# Swapping residues in a minibinder against a Staphylococcus DUF309 domain-containing protein

Target, a DUF309 domain-containing protein from Staphylococcus: MHQQLIEFYVQFHQKQHYFLCHDILEDAWKAQASFTKEDPVVALILIATGCYHHRRGNFAGAHRSYKKALNTIRQHDEATYKDLGVKYHQFEVLLIQLIASTERKQCFTPIVIPLTHKMLENILTHYPNYHILTTVTASPYILHHHKLRNRDEVIEARMQALQNKKR

Starting minibinder: MDESKLTPEKRALAKRGAKTLREMGATEQDLKMFYDFFEDPGFTVEDLERVFESFAMHLYLLSN

Co-folded model of the target and the binder:
Amino acid sequence: MHQQLIEFYVQFHQKQHYFLCHDILEDAWKAQASFTKEDPVVALILIATGCYHHRRGNFAGAHRSYKKALNTIRQHDEATYKDLGVKYHQFEVLLIQLIASTERKQCFTPIVIPLTHKMLENILTHYPNYHILTTVTASPYILHHHKLRNRDEVIEARMQALQNKKR
Amino acid sequence: MDESKLTPEKRALAKRGAKTLREMGATEQDLKMFYDFFEDPGFTVEDLERVFESFAMHLYLLSN
Repeated sequence: MHQQLIEFYVQFHQKQHYFLCHDILEDAWKAQASFTKEDPVVALILIATGCYHHRRGNFAGAHRSYKKALNTIRQHDEATYKDLGVKYHQFEVLLIQLIASTERKQCFTPIVIPLTHKMLENILTHYPNYHILTTVTASPYILHHHKLRNRDEVIEARMQALQNKKR
Repeated sequence: MDESKLTPEKRALAKRGAKTLREMGATEQDLKMFYDFFEDPGFTVEDLERVFESFAMHLYLLSN
């Protein structure tokens, strides 16, 4: 799961590709010999899905995801989340703040999962140009297309459909 | 969602998928997010089946 965690944090922080983030860790979670919805990694899947809904204005959906994520981390200890590259207490504070934000129907702003120093080193080793995107992505592809594959095929089909309508 | 713009396969998937997601606790706001994928003609039926599976898994993870 180590490699999938690195990719998740890059996609989450640098690209804000939350639907892809969900798929990356869901696949890694299901690949385990034994997996449950109480597993510690599920909290990371849930914050990614929460951000997906929050950014699109589904505050109720985002609230449910963030609240379930908070309940999940509270079933585990700090050492467990350190192994996932997460600073547990800062992550708990973040989730509490996100729950309050969705209750108030506050617009989404980019969030930063609090990472351990070791995880940041691992990320930079694999992605030397890694950086955190501090504004909501302007990419229409990421905002409207949530697929792991063949972005060019989707773009080409949209262009074809637009041309046909103009005729 | 404008069903007249969908192929028969996509329309059937949208109808069956939405029914299943509602049974799993999806709100109408959740279903709007699901339907948005169907409005892009660039998504294949296989792609939309994967989208459905992702929404269903998310609702499962939310359940007690």

All structures and binding outcomes here come from computation rather than experiment.

## Trial 1: L61F

The first swap put phenylalanine in place of L61, which sat in the binder's third helix against the target's W29, K37 and V42. Predicted binding was far weaker, and the starting design was kept. The variant could not be placed reliably on the target, perhaps because a rigid ring was too bulky for the space leucine filled.

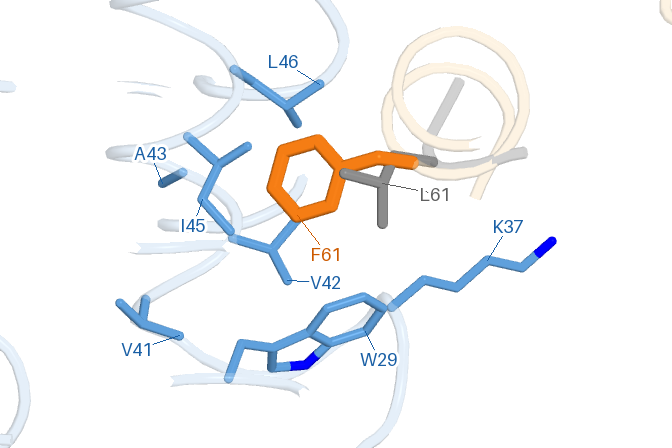
L61F overlaid on the earlier pose near the target's W29, K37 and V42, with the old side chain gray, the new one orange and target residues blue. Only one of the repeated predictions is pictured each time, with dashes for its possible hydrogen bonds; the discussion ignores those that don't recur across predictions.

## Trial 2: Q29G

Q29, in the binder's second helix, only grazed the target's N58 and A60. With glycine there, predicted binding was weaker, and the swap was dropped. G29 still brushed N58, and the binder's M33 gained contact with that residue. Glycine can destabilize helices, but these small contact changes did not explain the loss.

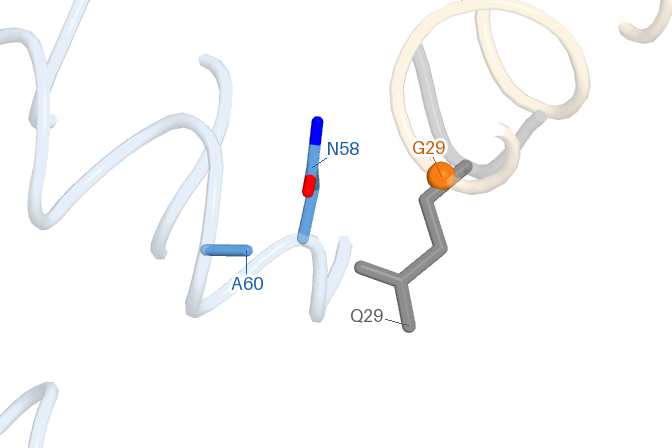
Q29G beside the target's N58 and A60.

## Trial 3: D30I

The binder's D30, also in the second helix, formed a hydrogen bond to the target's N58 and a salt bridge with its R64. Isoleucine made predicted binding far weaker and was rejected. No dependable binding pose emerged, probably because a hydrocarbon side chain could supply neither polar interaction.

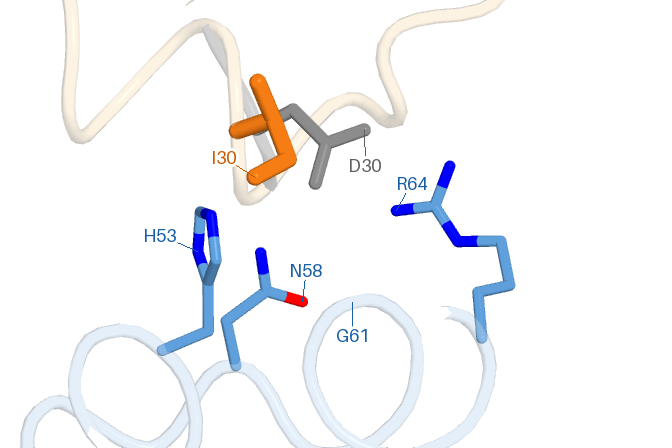
D30I overlaid on the earlier pose, near the target's N58 and R64.

## Trial 4: D47E

D47, in the binder's third helix, had no consistent contact with the target. Lengthening it to glutamate gave stronger predicted binding, making this the best design so far. E47 just reached the target's R149. The extra length, or glutamate's greater preference for helices, may have helped, though so faint a contact explained little.

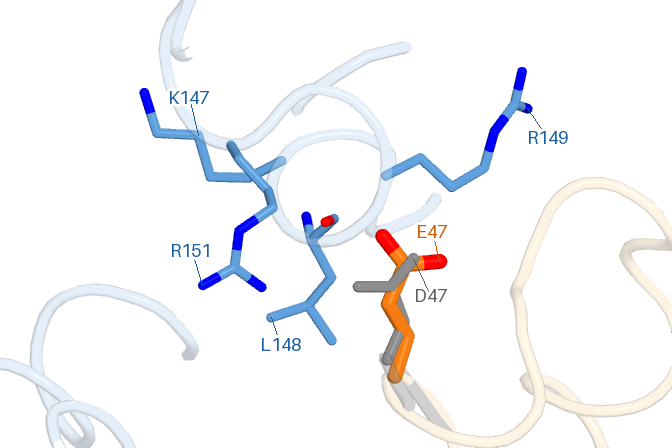
D47E near the target's L148 and R149.

## Trial 5: H58Q

In the binder's third helix, H58 rested on the target's T49 and hydrogen-bonded to both T49 and S65. Predicted binding grew stronger with glutamine, which was carried forward alongside E47. Q58 lay against the target's H22 and T49 and hydrogen-bonded to H53, while the binder's L61 gained contact with the target's I45. The flexible amide may have fitted this partly polar site better than a ring.

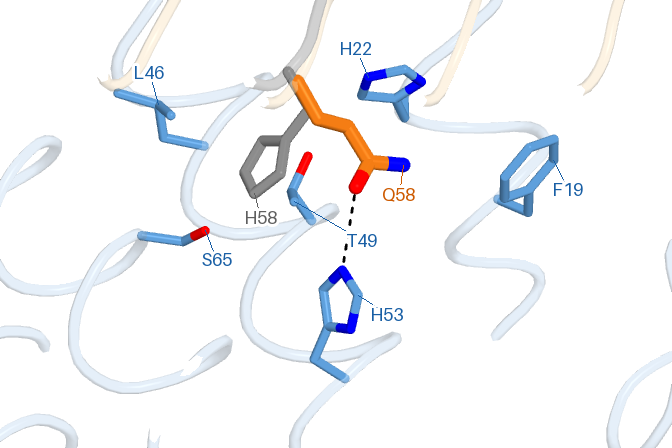
H58Q among the target's H22, T49, H53 and S65.

## Trial 6: L61F

Phenylalanine was tried again at the binder's L61, which now touched the target's I45 as well as W29, K37 and V42. Predicted binding was far weaker than for the best design so far, so leucine stayed. Once more there was no trustworthy pose, suggesting that the site still could not accommodate the ring.

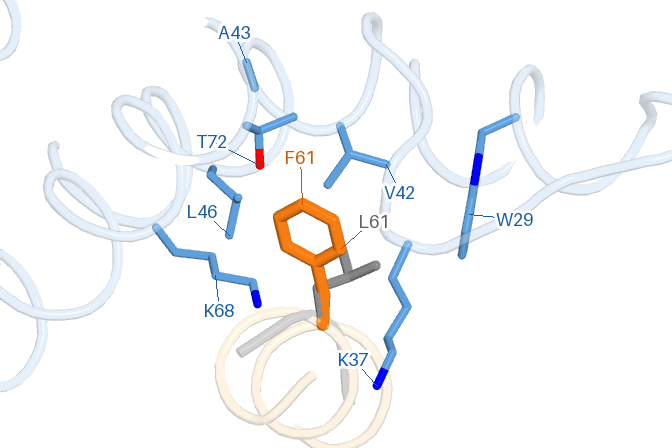
L61F overlaid on the earlier pose, near the target's W29, K37 and V42.

## Trial 7: Q29G

This trial returned to the binder's Q29, now in light contact with the target's N58 and F59. This time glycine left predicted binding about the same, and it was not adopted. G29 grazed only N58. The cost seen in trial 2 therefore seemed to depend on the rest of the design.

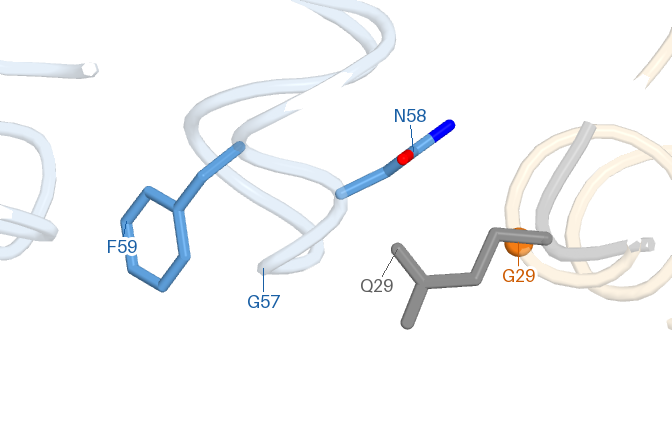
Q29G beside the target's N58 and F59.

## Trial 8: F43V

F43, in the loop between the binder's second and third helices, leaned on the target's H145 and H146. Valine made no real difference to predicted binding, and phenylalanine was retained. V43 had no lasting target contact, so the ring's packing apparently contributed little.

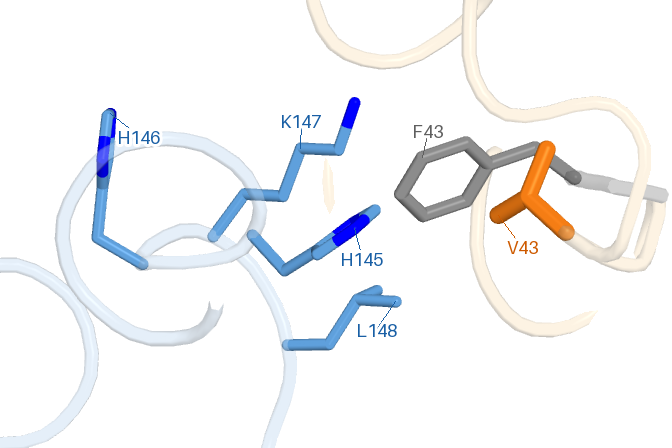
F43V near the target's H145 and H146.

## Trial 9: M33A+E39D

Two swaps came together in the binder's second helix, where M33 lay against the target's H53 and R56 and E39 made no regular contact. Predicted binding was stronger, and both joined the best design so far. A33 nestled against the target's Y52 and R56, the binder's F55 also reached Y52, and D39 remained out of contact. The smaller alanine may have let the helices settle closer to the target, but neither swap was tested alone.

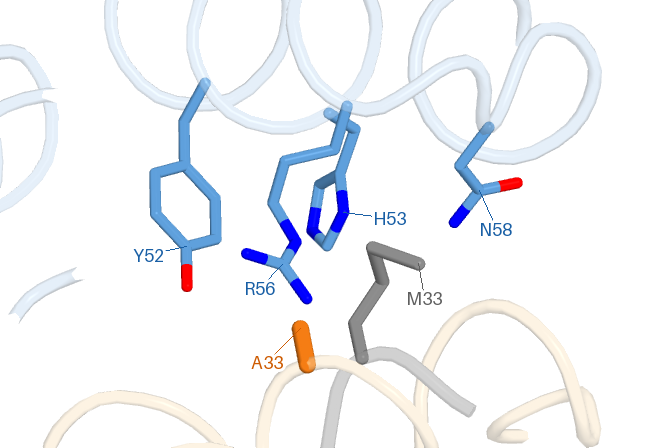
M33A among the target's Y52, H53 and R56.

## Trial 10: K32D

The binder's K32, in the second helix, made only glancing contact with the target's R56. Reversing its charge left predicted binding essentially unchanged, so lysine stayed. D32 also just skimmed R56, while the binder's R50 picked up contact with the target's L148. Without a salt bridge, an opposite charge nearby seemed to offer little.

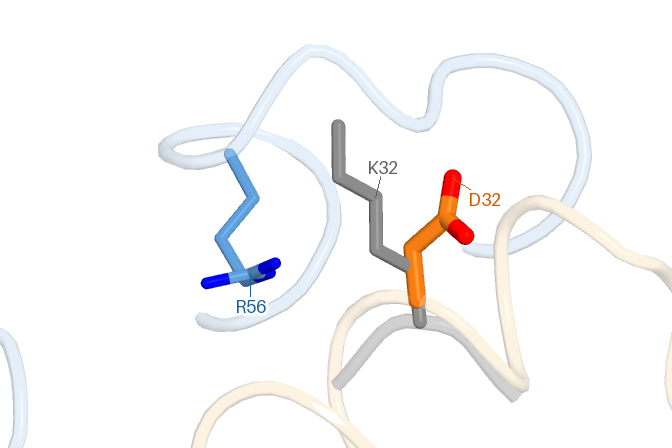
K32D beside the target's R56.

## Trial 11: F43I

Isoleucine replaced the binder's loop residue F43, which by now rested on the target's L148. Predicted binding held about level, and the swap was not kept. I43 only brushed the target's R149, while the binder's D40 formed a salt bridge with R149 and its D36 met the target's H146. These gains may have offset the lost packing, or the ring may simply have mattered little, as valine suggested.

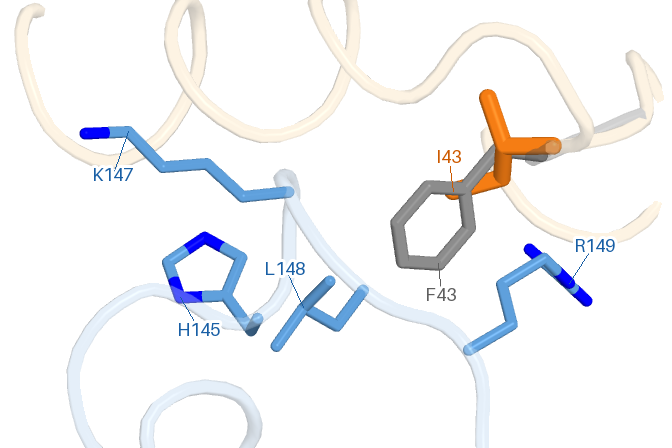
F43I near the target's L148 and R149.

## Trial 12: D30N

Asparagine, similar in shape but uncharged, replaced the binder's D30, partner of the target's N58 and R64. The result was weaker predicted binding, and aspartate stayed. N30 lost both the hydrogen bond and the salt bridge, merely grazing the target's H53, N58 and R64. Contacts shifted elsewhere too: the binder's A33 left the target's Y52, and its E47 gained a salt bridge with the target's R151. The negative charge at position 30 probably mattered, beyond size alone.

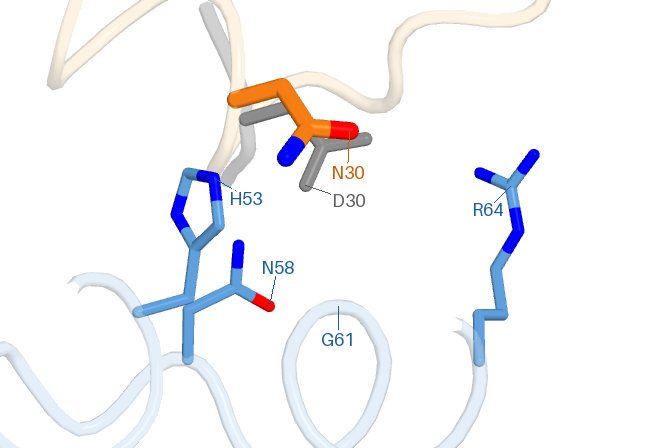
D30N among the target's H53, N58 and R64.

## Trial 13: F55L+Y60N

Two aromatic residues in the binder's third helix changed at once: F55, which lay on the target's F19 and Y52, and Y60, which lay on its K37. Predicted binding became far weaker, and both swaps were discarded. The variant had no convincing pose. Losing two broad packing surfaces was a plausible cause, though their shares could not be separated.

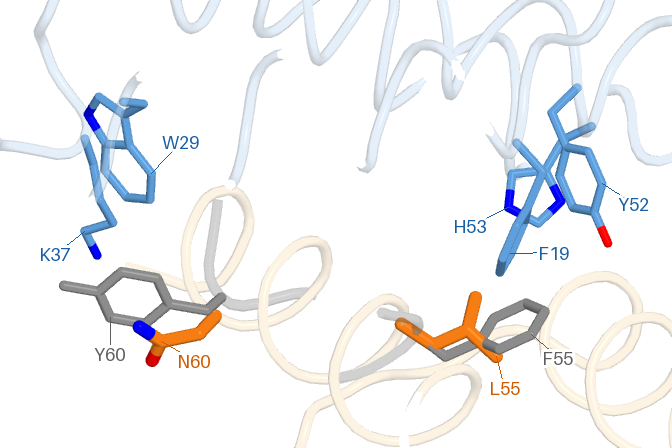
F55L+Y60N overlaid on the earlier pose, near the target's F19, K37 and Y52.

## Trial 14: Y60E

Here the binder's Y60, resting against the target's K37, alone became glutamate. Predicted binding was weaker, so tyrosine remained. E60 kept the packing on K37 and added a salt bridge and a backbone hydrogen bond to it. However, the binder's M57 and L62 lost contact with the target's H22 and S65, respectively. The new bonds may have shifted the helix at the expense of its overall fit.

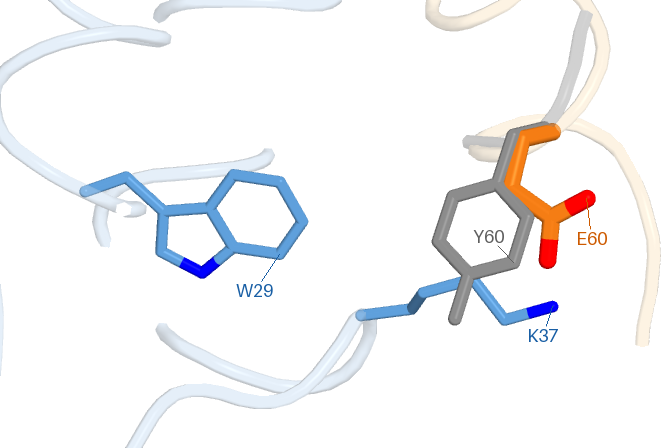
Y60E beside the target's W29 and K37.

## Trial 15: E47R

The binder's E47, by this stage lying against the target's L148, was swapped for arginine. Predicted binding stayed much the same, and glutamate was kept. R47 held no stable target contact. This argued against negative charge as the source of the gain in trial 4, and better fitted a preference for long, helix-friendly residues.

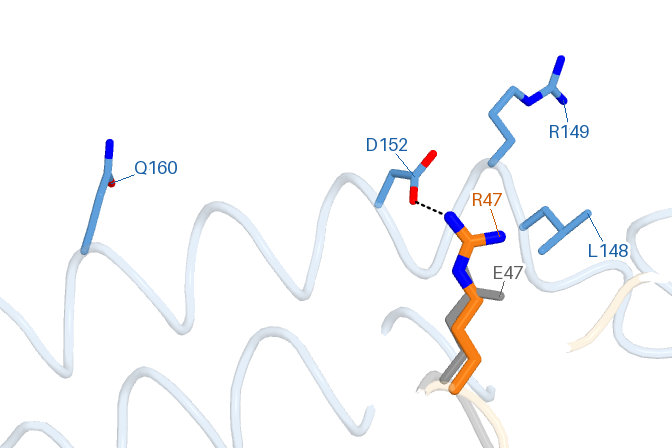
E47R near the target's L148 and R149.

## Trial 16: D30Y

Tyrosine took the place of the binder's D30, with its hydrogen bond to the target's N58 and salt bridge to R64. Far weaker predicted binding ruled the swap out. No reliable pose was found. Although tyrosine can form hydrogen bonds, it lacks the charge and was probably too large.

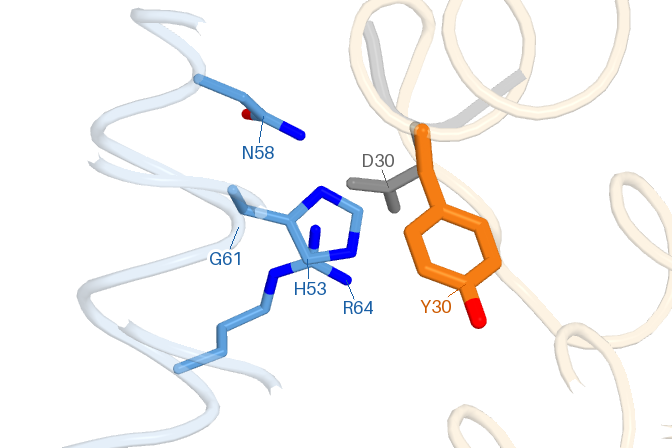
D30Y overlaid on the earlier pose, near the target's N58 and R64.

## Trial 17: D30W

Tryptophan was next at the binder's D30, opposite the target's N58 and R64. Predicted binding was again far weaker, and the best design so far stood. This variant also lacked a credible pose. Across the substitutions here, losing the charge appeared costly, and adding hydrophobic bulk costlier still.

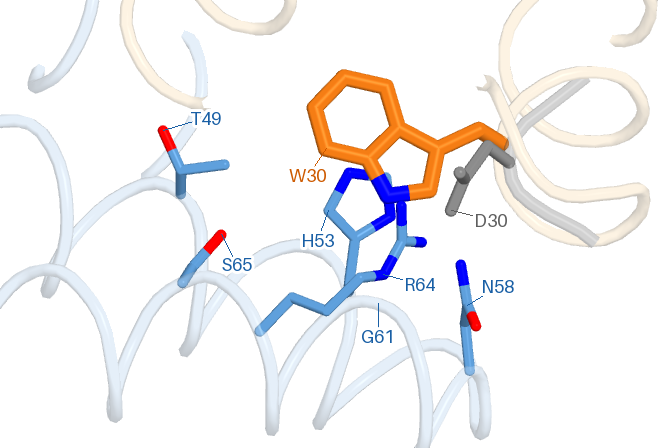
D30W overlaid on the earlier pose, near the target's H53, N58 and R64.

## Trial 18: A33V

The binder's A33, tucked against the target's Y52 and R56, was enlarged to valine. That made predicted binding weaker, and alanine was retained. V33 added contact with the target's H53, but the binder's Q29 and M57 came away from the target's N58 and H22, respectively. The branched side chain may have wedged the surfaces apart, consistent with a site that prefers something small.

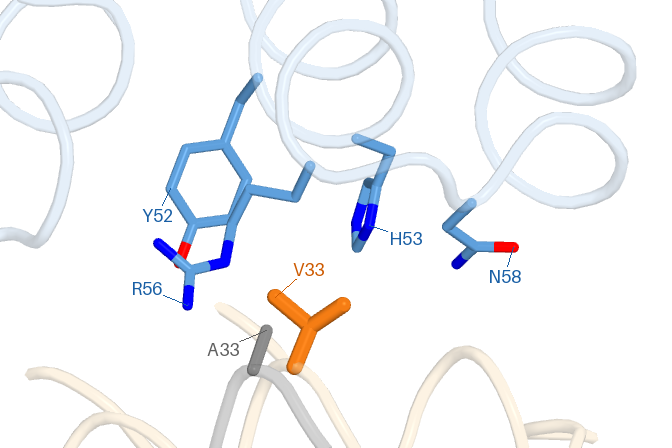
A33V among the target's Y52, H53 and R56.

## Trial 19: F55Y+S63A

The binder's F55 lay on the target's F19 and Y52, while its S63, in the tail, hydrogen-bonded to the target's K37 and made backbone hydrogen bonds with K37 and K68. Swapping both made predicted binding far weaker, and neither change was kept. Y55 preserved the packing and added a hydrogen bond to Y52. A63 kept only the backbone bond to K37, though the binder's N64 gained a hydrogen bond to K68. Burying a new hydroxyl, loosening the tail, or both could have been responsible.

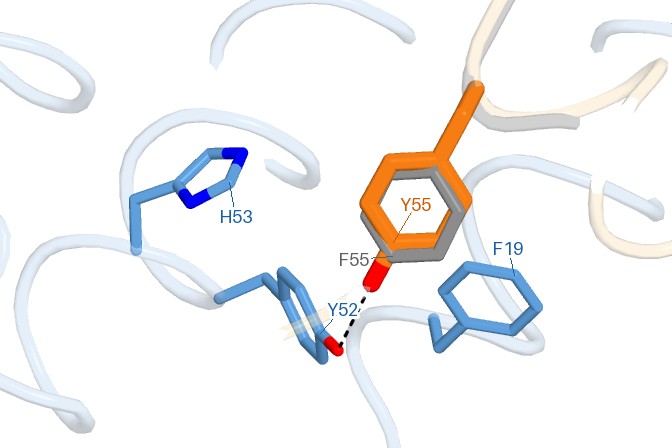
F55Y near the target's F19, Y52 and H53.

## The final design

The best design overall came from trial 9 and carried M33A+E39D+D47E+H58Q. Its predicted binding was far stronger than the starting design's, and its interface was modelled with confidence.

Final minibinder: MDESKLTPEKRALAKRGAKTLREMGATEQDLKAFYDFFDDPGFTVEELERVFESFAMQLYLLSN

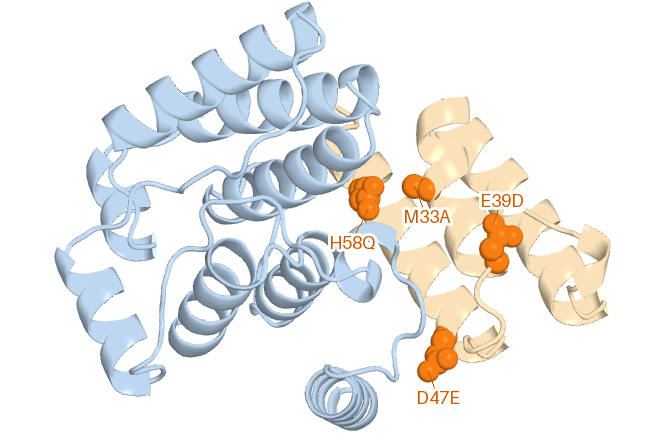
The final complex, with the target pale blue, the binder pale orange and the side chains that differ from the start as orange spheres.

## What this target wants from a binder

In the binder's second helix, the predictions favored aspartate at position 30, facing the target's N58 and R64, and a small residue at 33, against its Y52 and R56. In the third helix, they favored glutamine at 58, bonding to the target's H53, and leucine at 61, among its W29, K37, V42 and I45. Tyrosine was preferred to glutamate at 60, against the target's K37. Keeping the binder's F55 and S63 also looked prudent, although each was changed only as part of a pair.

The binder's D36, F37, S54, M57 and L62 also lined the modelled interface but were never varied. Positions 32 and 43 tolerated the swaps tried, 29 tolerated glycine only in a later design, and 47 accepted a long side chain of either charge.

The predictions argued against neutral or bulky residues at binder position 30, valine at 33 and phenylalanine at 61. They also cautioned against trusting a new salt bridge or hydrogen bond when it came at the cost of contacts elsewhere.